# Design review: a helical minibinder against UPF0310 protein LDG_8052

The binder covers a surface of UPF0310 protein LDG_8052 made mostly of loops, with a helix alongside. The loops present phenylalanine and methionine side chains among several glycines, while the helix adds a glutamate, a histidine and an isoleucine.

Target sequence: MKHWIAVAAAEHVRIGRAQGFMQVCHGKEVPLRRLKPNDWIVYYSPTLTFGGKDKLQVFTAIGKIKEREPYQMDMGNGFCPYRRDVLWLDSQEHSILPLLNQLDFTKNKKNWGYAFRFGLLRISEHDMQQISMAMRVNC

Starting binder, 69 residues in three helices: DQEEFDDEYDEAYFYLMFLLYSEAKKRGMDASEVYKEIGNLLAEYKKQGISAEEAYKRAKEAFYKLAAQ

This is the structural model for those sequences.
Amino acid sequence: MKHWIAVAAAEHVRIGRAQGFMQVCHGKEVPLRRLKPNDWIVYYSPTLTFGGKDKLQVFTAIGKIKEREPYQMDMGNGFCPYRRDVLWLDSQEHSILPLLNQLDFTKNKKNWGYAFRFGLLRISEHDMQQISMAMRVNC
Amino acid sequence: DQEEFDDEYDEAYFYLMFLLYSEAKKRGMDASEVYKEIGNLLAEYKKQGISAEEAYKRAKEAFYKLAAQ
């Protein structure tokens, strides 16, 4: 069982959360195939909107990868992004800032935000536990 | 095990099409016409050398302006 952060603007995360799916790396298939059923996934949203100048810096959604394999959604005009179904858990959005000295991947990092240049990254079980507690996940 | 983003214009296109598909569906609009209009706008903005961030903002504003009519 692995633990992952996906990166996307909050307005895009919220659409997938409402409909029970995720997309990563602009709708690519290969990153979604690295996720296995019952892996933990959390979205980090640096901004509200793509290219926005706000500093939201919030964990916006958390869930577990479902059994279904990645699949394409035909959205028309050759736009066929890949999706993966997620059991999105009841949670509260939570800032990363109070966690920076607690998370293995951010502690002792001057430029901690650089990790989020990737659309999908693996994290430790410890870090996912800290994030899920902060987001008030009921497991 | 990390995945990099593609061209900034490809990123803008993905997020915009995904957002506007959802909005057009909620409003009962023809999503395929929305895609054609947005694709044309982004291609033109790219030719003009407009940044992907600015192109995203402009195309999003154009959609909502039309949807408000």

Binder helix 1 runs across target H12, I15, H26, F50, M75 and F79. Helix 2 meets the target loop from M75 to F79, and helix 3 reaches target E11 and the loop around F50.

All structures here are computed models, and all binding outcomes are predictions rather than measurements. Each step mutates the parent, meaning the best design so far, and is compared with it. Mutations always refer to the binder.

## 1. S32K and K60R

Modeling S32K with K60R suggests unchanged binding to the target. On binder helix 2, S32 only grazes target N77, and lysine finds no lasting partner. On helix 3, arginine keeps the positive charge of K60 and its salt bridge with target E11. The starting design remains the parent.

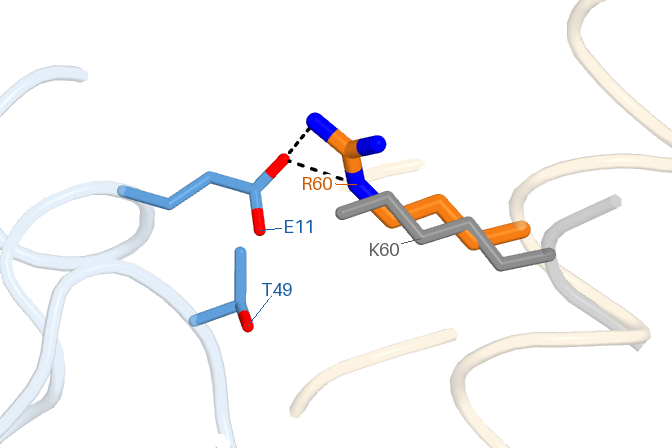
K60R beside target E11 and T49, with the old side chain in gray, the new one in orange and target residues in blue. Only one of the repeated predictions is pictured each time, with dashes for its possible hydrogen bonds; the text follows the consensus of the predictions, so the two can differ.

## 2. F5Y

In terms of predicted binding, F5Y is neither a gain nor a loss. Binder F5, early in helix 1, rests against target H26 and G119, whereas tyrosine holds no consistent contact. That packing therefore seems to contribute little. The mutation is not kept.

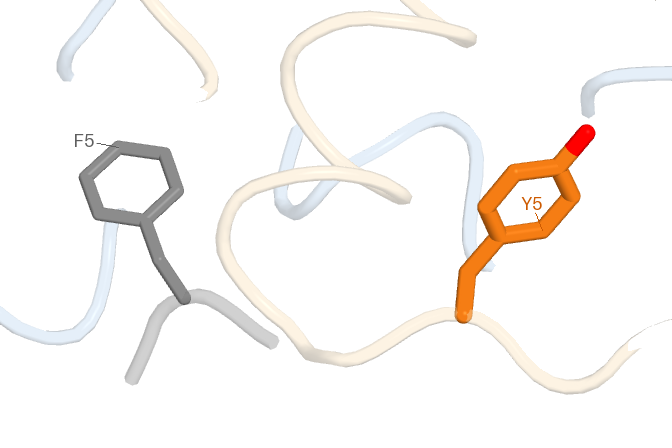
F5Y, with the old binder laid onto the new pose and no target residue near enough to draw.

## 3. Y35L

Predicted affinity improves after Y35L. On binder helix 2, Y35 lies against target M75, G76, N77 and F79 and hydrogen-bonds to the M75 backbone. Leucine touches only target F79. Elsewhere, binder F14 gains packing with target H12 and binder F18 with target F79, while binder F5 leaves target H26 and binder Y15 loses a backbone hydrogen bond to target H12.

A smaller nonpolar side chain may let helix 1 settle better against the target, outweighing the lost contacts. Y35L is carried forward.

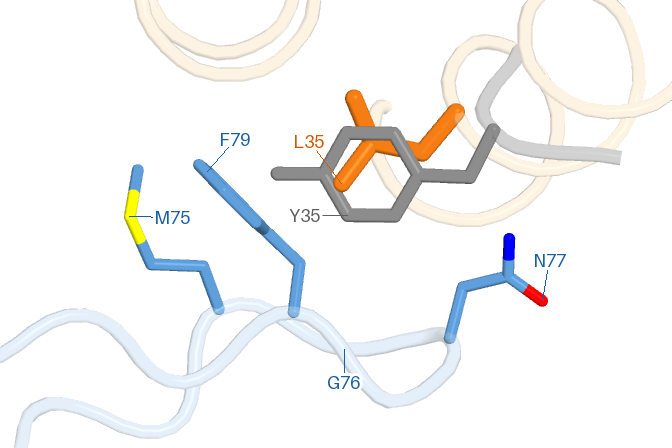
Y35L with target M75, G76, N77 and F79.

## 4. F14I and Y15F

Against the parent, F14I with Y15F is predicted to bind more weakly. In helix 1 of the parent, F14 contacts target H12, Q23, H26, G27 and F79, and Y15 contacts target H12 and F50. The variant cannot be placed reliably on the target, so its contacts are unknown. Losing the flat ring at binder position 14 is a plausible cause, but the missing hydroxyl at 15 could also matter. Both mutations are dropped.

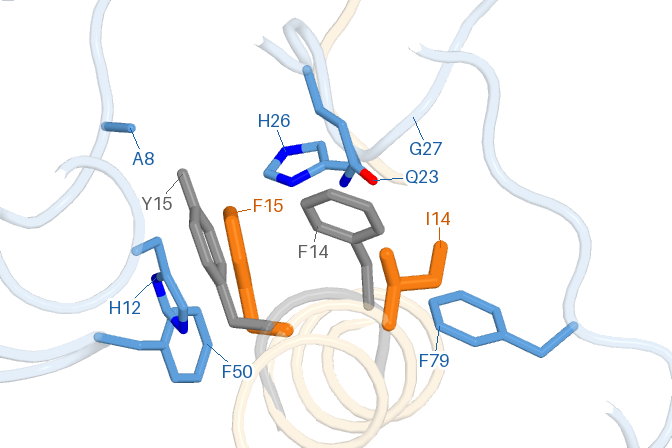
F14I and Y15F with target H12, Q23, H26, F50 and F79 among the residues drawn.

## 5. Y21K and E53V

Think of Y21K with E53V as neutral for modeled binding. On binder helix 1, K21 preserves the tyrosine's contact with target M75 and adds a hydrogen bond to its backbone. On helix 3, V53 still meets target G51 but cannot form the glutamate's salt bridge with target K53. Binder L35 also loses contact with target F79. These effects may cancel or may each be small, and the parent stays.

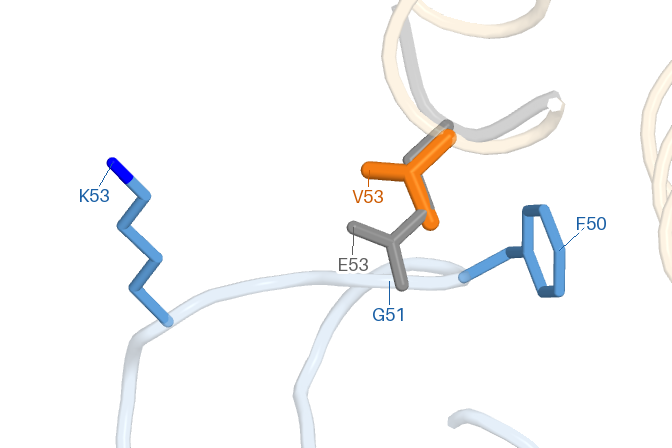
E53V with target F50, G51 and K53.

## 6. E8R and Y21H

Modeling E8R with Y21H suggests much better binding. On binder helix 1, E8 hardly reaches target F50, while the longer arginine lies against it, a pairing that generally suits an aromatic ring. Binder H21 keeps the contact with target M75 and hydrogen-bonds to its backbone.

Lysine makes that bond in step 5 with no net benefit, so the bond alone is an unlikely explanation. Neither mutation is tested separately, and both enter the parent.

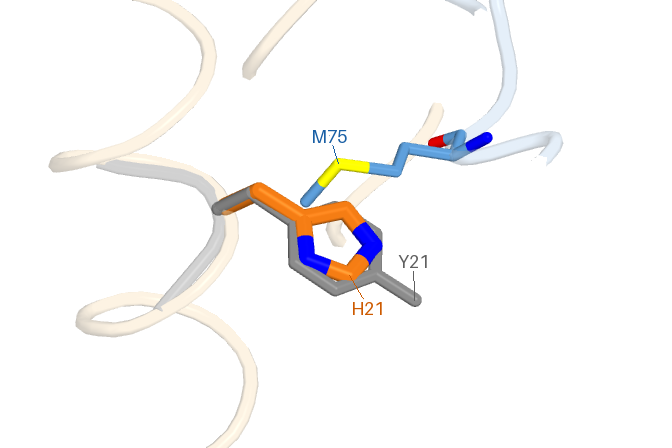
Y21H beside target M75.

## 7. A52I and K60I

In terms of predicted binding, A52I with K60I is a setback. Both sit on binder helix 3. I52 packs against target F50, which alanine only brushes, but I60 gives up the salt bridge with target E11. Binder R8 also comes away from target F50, and binder E53 from target G51. The lost charge pair, crowding near target F50, or both could be responsible. Neither mutation is retained.

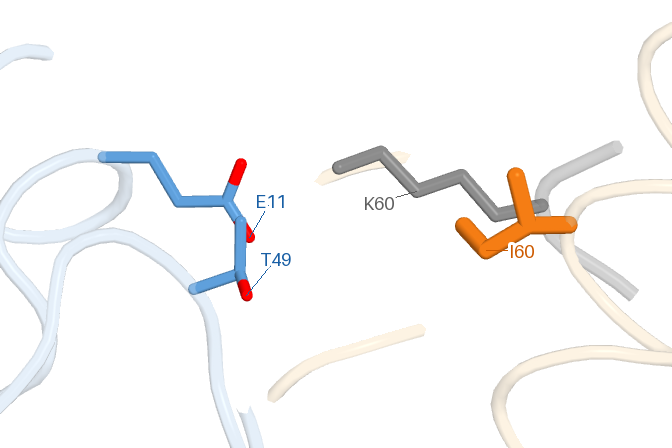
K60I with target E11 and T49.

## 8. F18M

Computed affinity rises after F18M. This helix 1 position sits in a pocket formed by target H12, I15, F21, Q23, M75 and F79. Methionine touches the same residues as phenylalanine, so the contacts alone do not explain the gain. Its flexible nonpolar chain may conform to the pocket better than a rigid ring does. F18M joins the parent.

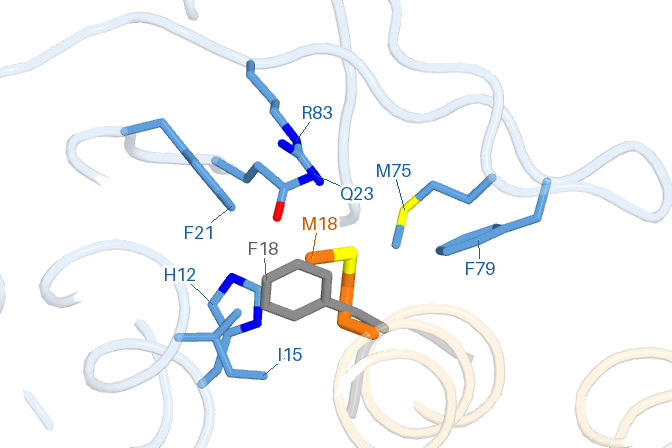
F18M among target H12, I15, F21, Q23, M75, F79 and R83.

## 9. D7M

Set against the parent, D7M is predicted to be equivalent. Binder D7, on helix 1, only skims target H26, and methionine establishes no regular contact. With nothing to pack against, a nonpolar side chain appears to offer no advantage. The parent is unchanged.

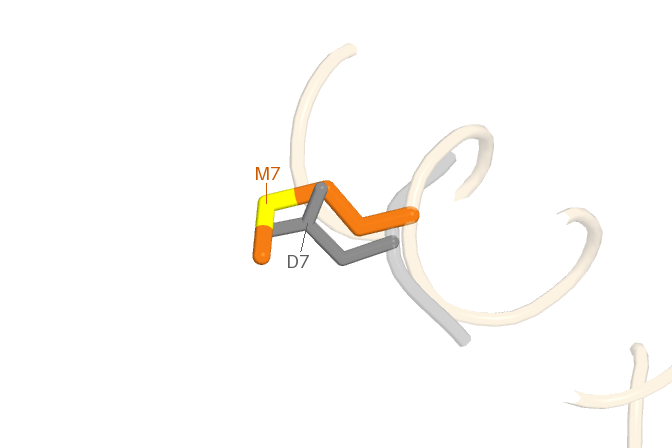
D7M, with no target residue close enough to be shown.

## 10. K60R

Think of K60R alone as a neutral mutation for predicted binding. Lysine and arginine both form a salt bridge from binder helix 3 to target E11. As in step 1, either positive side chain seems to serve, and the parent keeps K60.

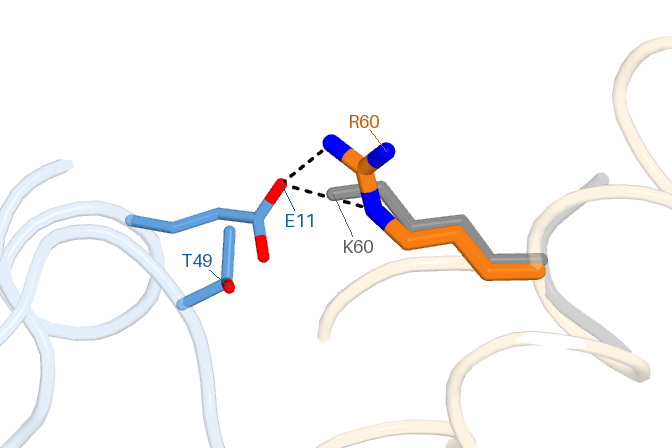
K60R with target E11 and T49.

## 11. K36T

Modeling K36T suggests no change in binding. On binder helix 2, threonine replaces the lysine's marginal contact with target N77 with a hydrogen bond. Such bonds often yield little where water can satisfy the same groups, which may be the case here. The mutation is set aside.

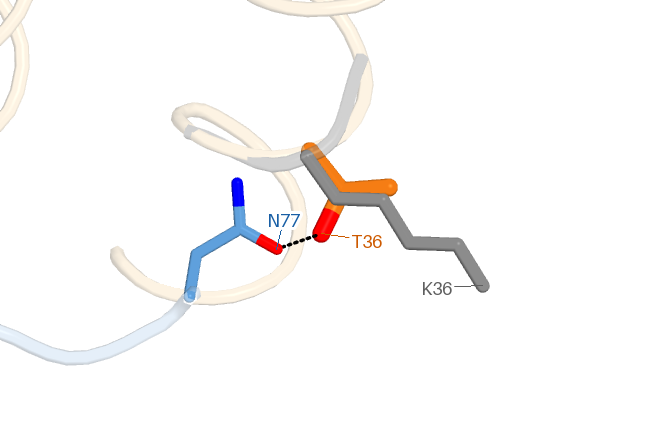
K36T beside target N77.

## 12. S32K and Y64E

For expected binding, S32K with Y64E is neither an advance nor a setback. This time binder K32 lies against target G76 and makes a backbone hydrogen bond with target N77, but binder L35 loses its packing with target F79. Binder position 64, on helix 3, has no persistent target contact as either residue. Helix 2 seems to trade one loop contact for another, and the parent stands.

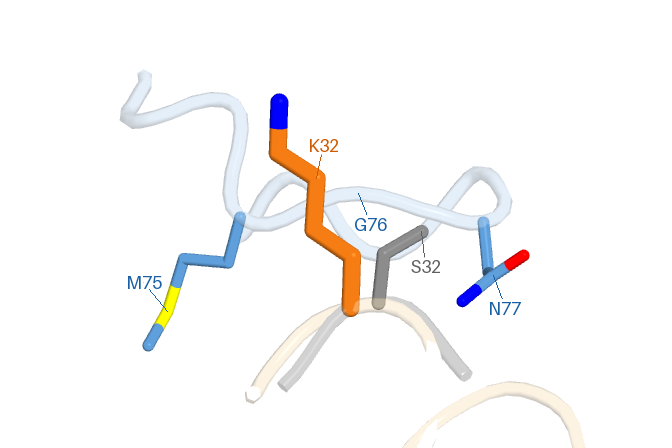
S32K with target M75, G76 and N77.

## 13. L19R and Y56V

Predicted affinity falls sharply after L19R with Y56V. On binder helix 1, R19 keeps the leucine's packing against target E11 and adds a salt bridge to it. On helix 3, V56 still touches target F50 but lacks the tyrosine's hydrogen bond to target E11.

The effects spread. Binder K60 loses its salt bridge with target E11, binder Y15 gains a hydrogen bond to that glutamate while leaving target H12, and binder E53 leaves target G51. Arginine may displace the glutamate's existing partner, or valine may be too small to support this region. The two cannot be separated, and both are discarded.

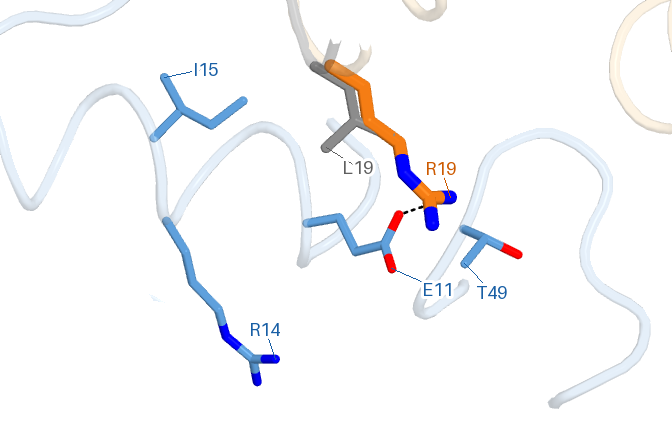
L19R with target E11, R14, I15 and T49.

## 14. K36Y

Compared with the parent, K36Y has equivalent modeled binding. Tyrosine, like lysine, makes only glancing contact from binder helix 2 to target N77. Together with step 11, this suggests that the position tolerates quite different side chains. The parent keeps K36.

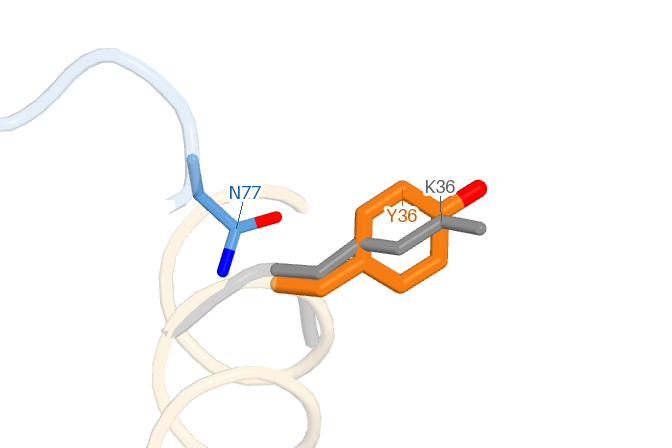
K36Y beside target N77.

## 15. L19F and K60R

Think of L19F with K60R as a predicted upgrade to binding. Binder F19 rests against target E11 as leucine does, and binder R60 maintains the salt bridge to it. Binder F14 loses contact with target P81, and binder Y56 loses its hydrogen bond to target E11, so neither interaction appears essential.

Because K60R alone is neutral on the same parent in step 10, the gain points to L19F, possibly in cooperation with the arginine. The larger ring may fill the space beside the target helix more fully, although no new contact shows this. Both mutations are carried forward.

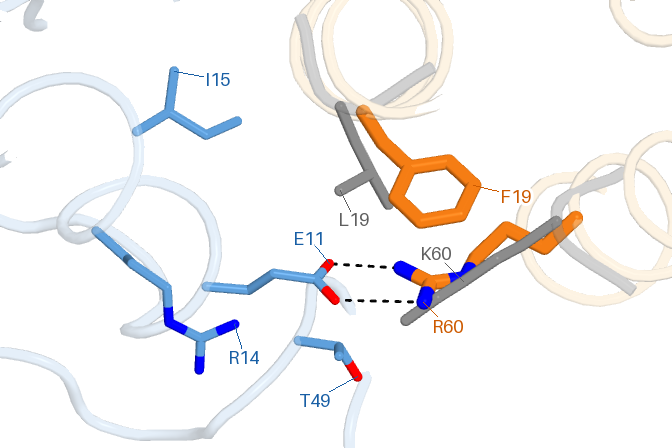
L19F and K60R with target E11, R14, I15 and T49.

## 16. F14I and L35F

Modeling F14I with L35F suggests far poorer binding. Binder I14 retains target H26 and F79 but no longer reaches H12, Q23 or G27. Binder F35 gives up the leucine's contact with target F79 and only brushes M75 and N77. Binder Y15 picks up target A8, while binder K36 loses target N77.

Both variants containing F14I fare worse, which suggests that the ring matters. However, L35F also restores aromatic bulk where step 3 favors less, so it may share the blame. Neither is kept.

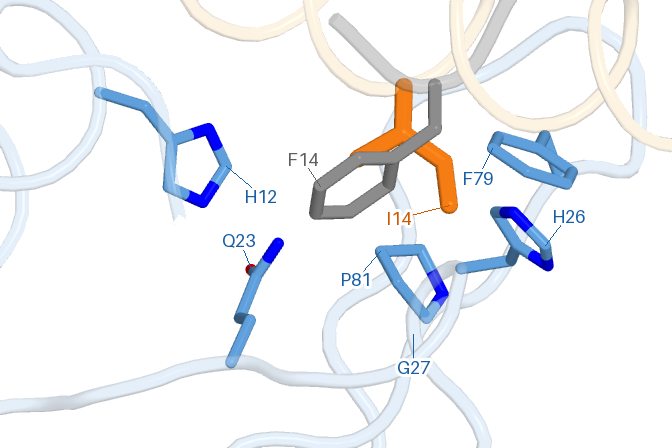
F14I among target H12, Q23, H26, G27, F79 and P81.

## 17. M18Y

In terms of predicted binding, M18Y is a move backward from the parent. Tyrosine contacts the same target pocket as methionine and adds a hydrogen bond to the backbone of target G16. The cost of fitting a rigid ring and burying a hydroxyl may exceed what that bond returns, consistent with methionine also outranking phenylalanine. The parent keeps M18.

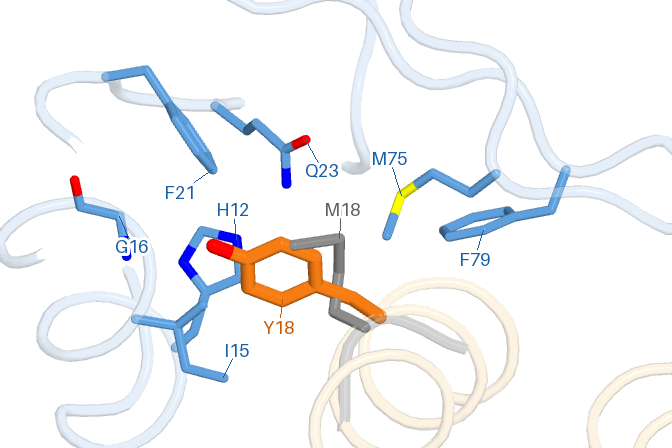
M18Y among target H12, I15, G16, F21, Q23, M75 and F79.

## The resulting design

The best design is the one from step 15: DQEEFDDRYDEAYFYLMMFLHSEAKKRGMDASEVLKEIGNLLAEYKKQGISAEEAYKRAREAFYKLAAQ

It carries E8R, F18M, L19F, Y21H, Y35L and K60R. It is predicted to bind far better than the start, and its interface is modeled with confidence. The contacts that binder residues 1 to 6 make in the starting model are absent, and binder H21 now packs against target M75 without the hydrogen bond.

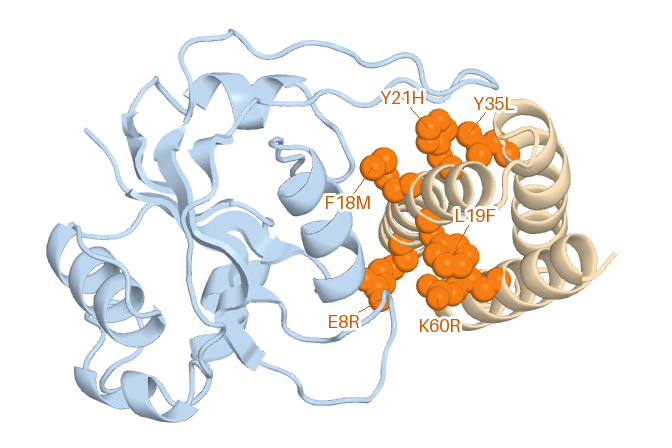
The final complex, with the target in pale blue, the binder in pale orange and side chains that differ from the start as orange spheres.

## What this target wants from a binder

The predictions favor a mostly nonpolar interface carried by the middle of binder helix 1. They support phenylalanine at 14, spanning target H12, H26 and F79, flexible methionine at 18 in the neighboring pocket, and phenylalanine at 19 against target E11. Binder Y15 and Y56 both meet target F50 and are worth keeping, though each is changed only alongside another mutation.

Around this core, the models favor binder R8 and H21 as a pair, facing target F50 and M75 respectively. They also favor leucine at 35 beside target F79, and lysine or arginine at 60 opposite target E11. Binder positions 5, 7, 32, 36 and 64 appear tolerant of the substitutions tried.

The predictions argue against aromatic rings at binder positions 18 and 35 and, less cleanly, against isoleucine at 14 or changes that break the salt bridge from 60. Added hydrogen bonds and salt bridges do not reliably improve predicted binding on this surface, where the fit of the side chain appears to matter more.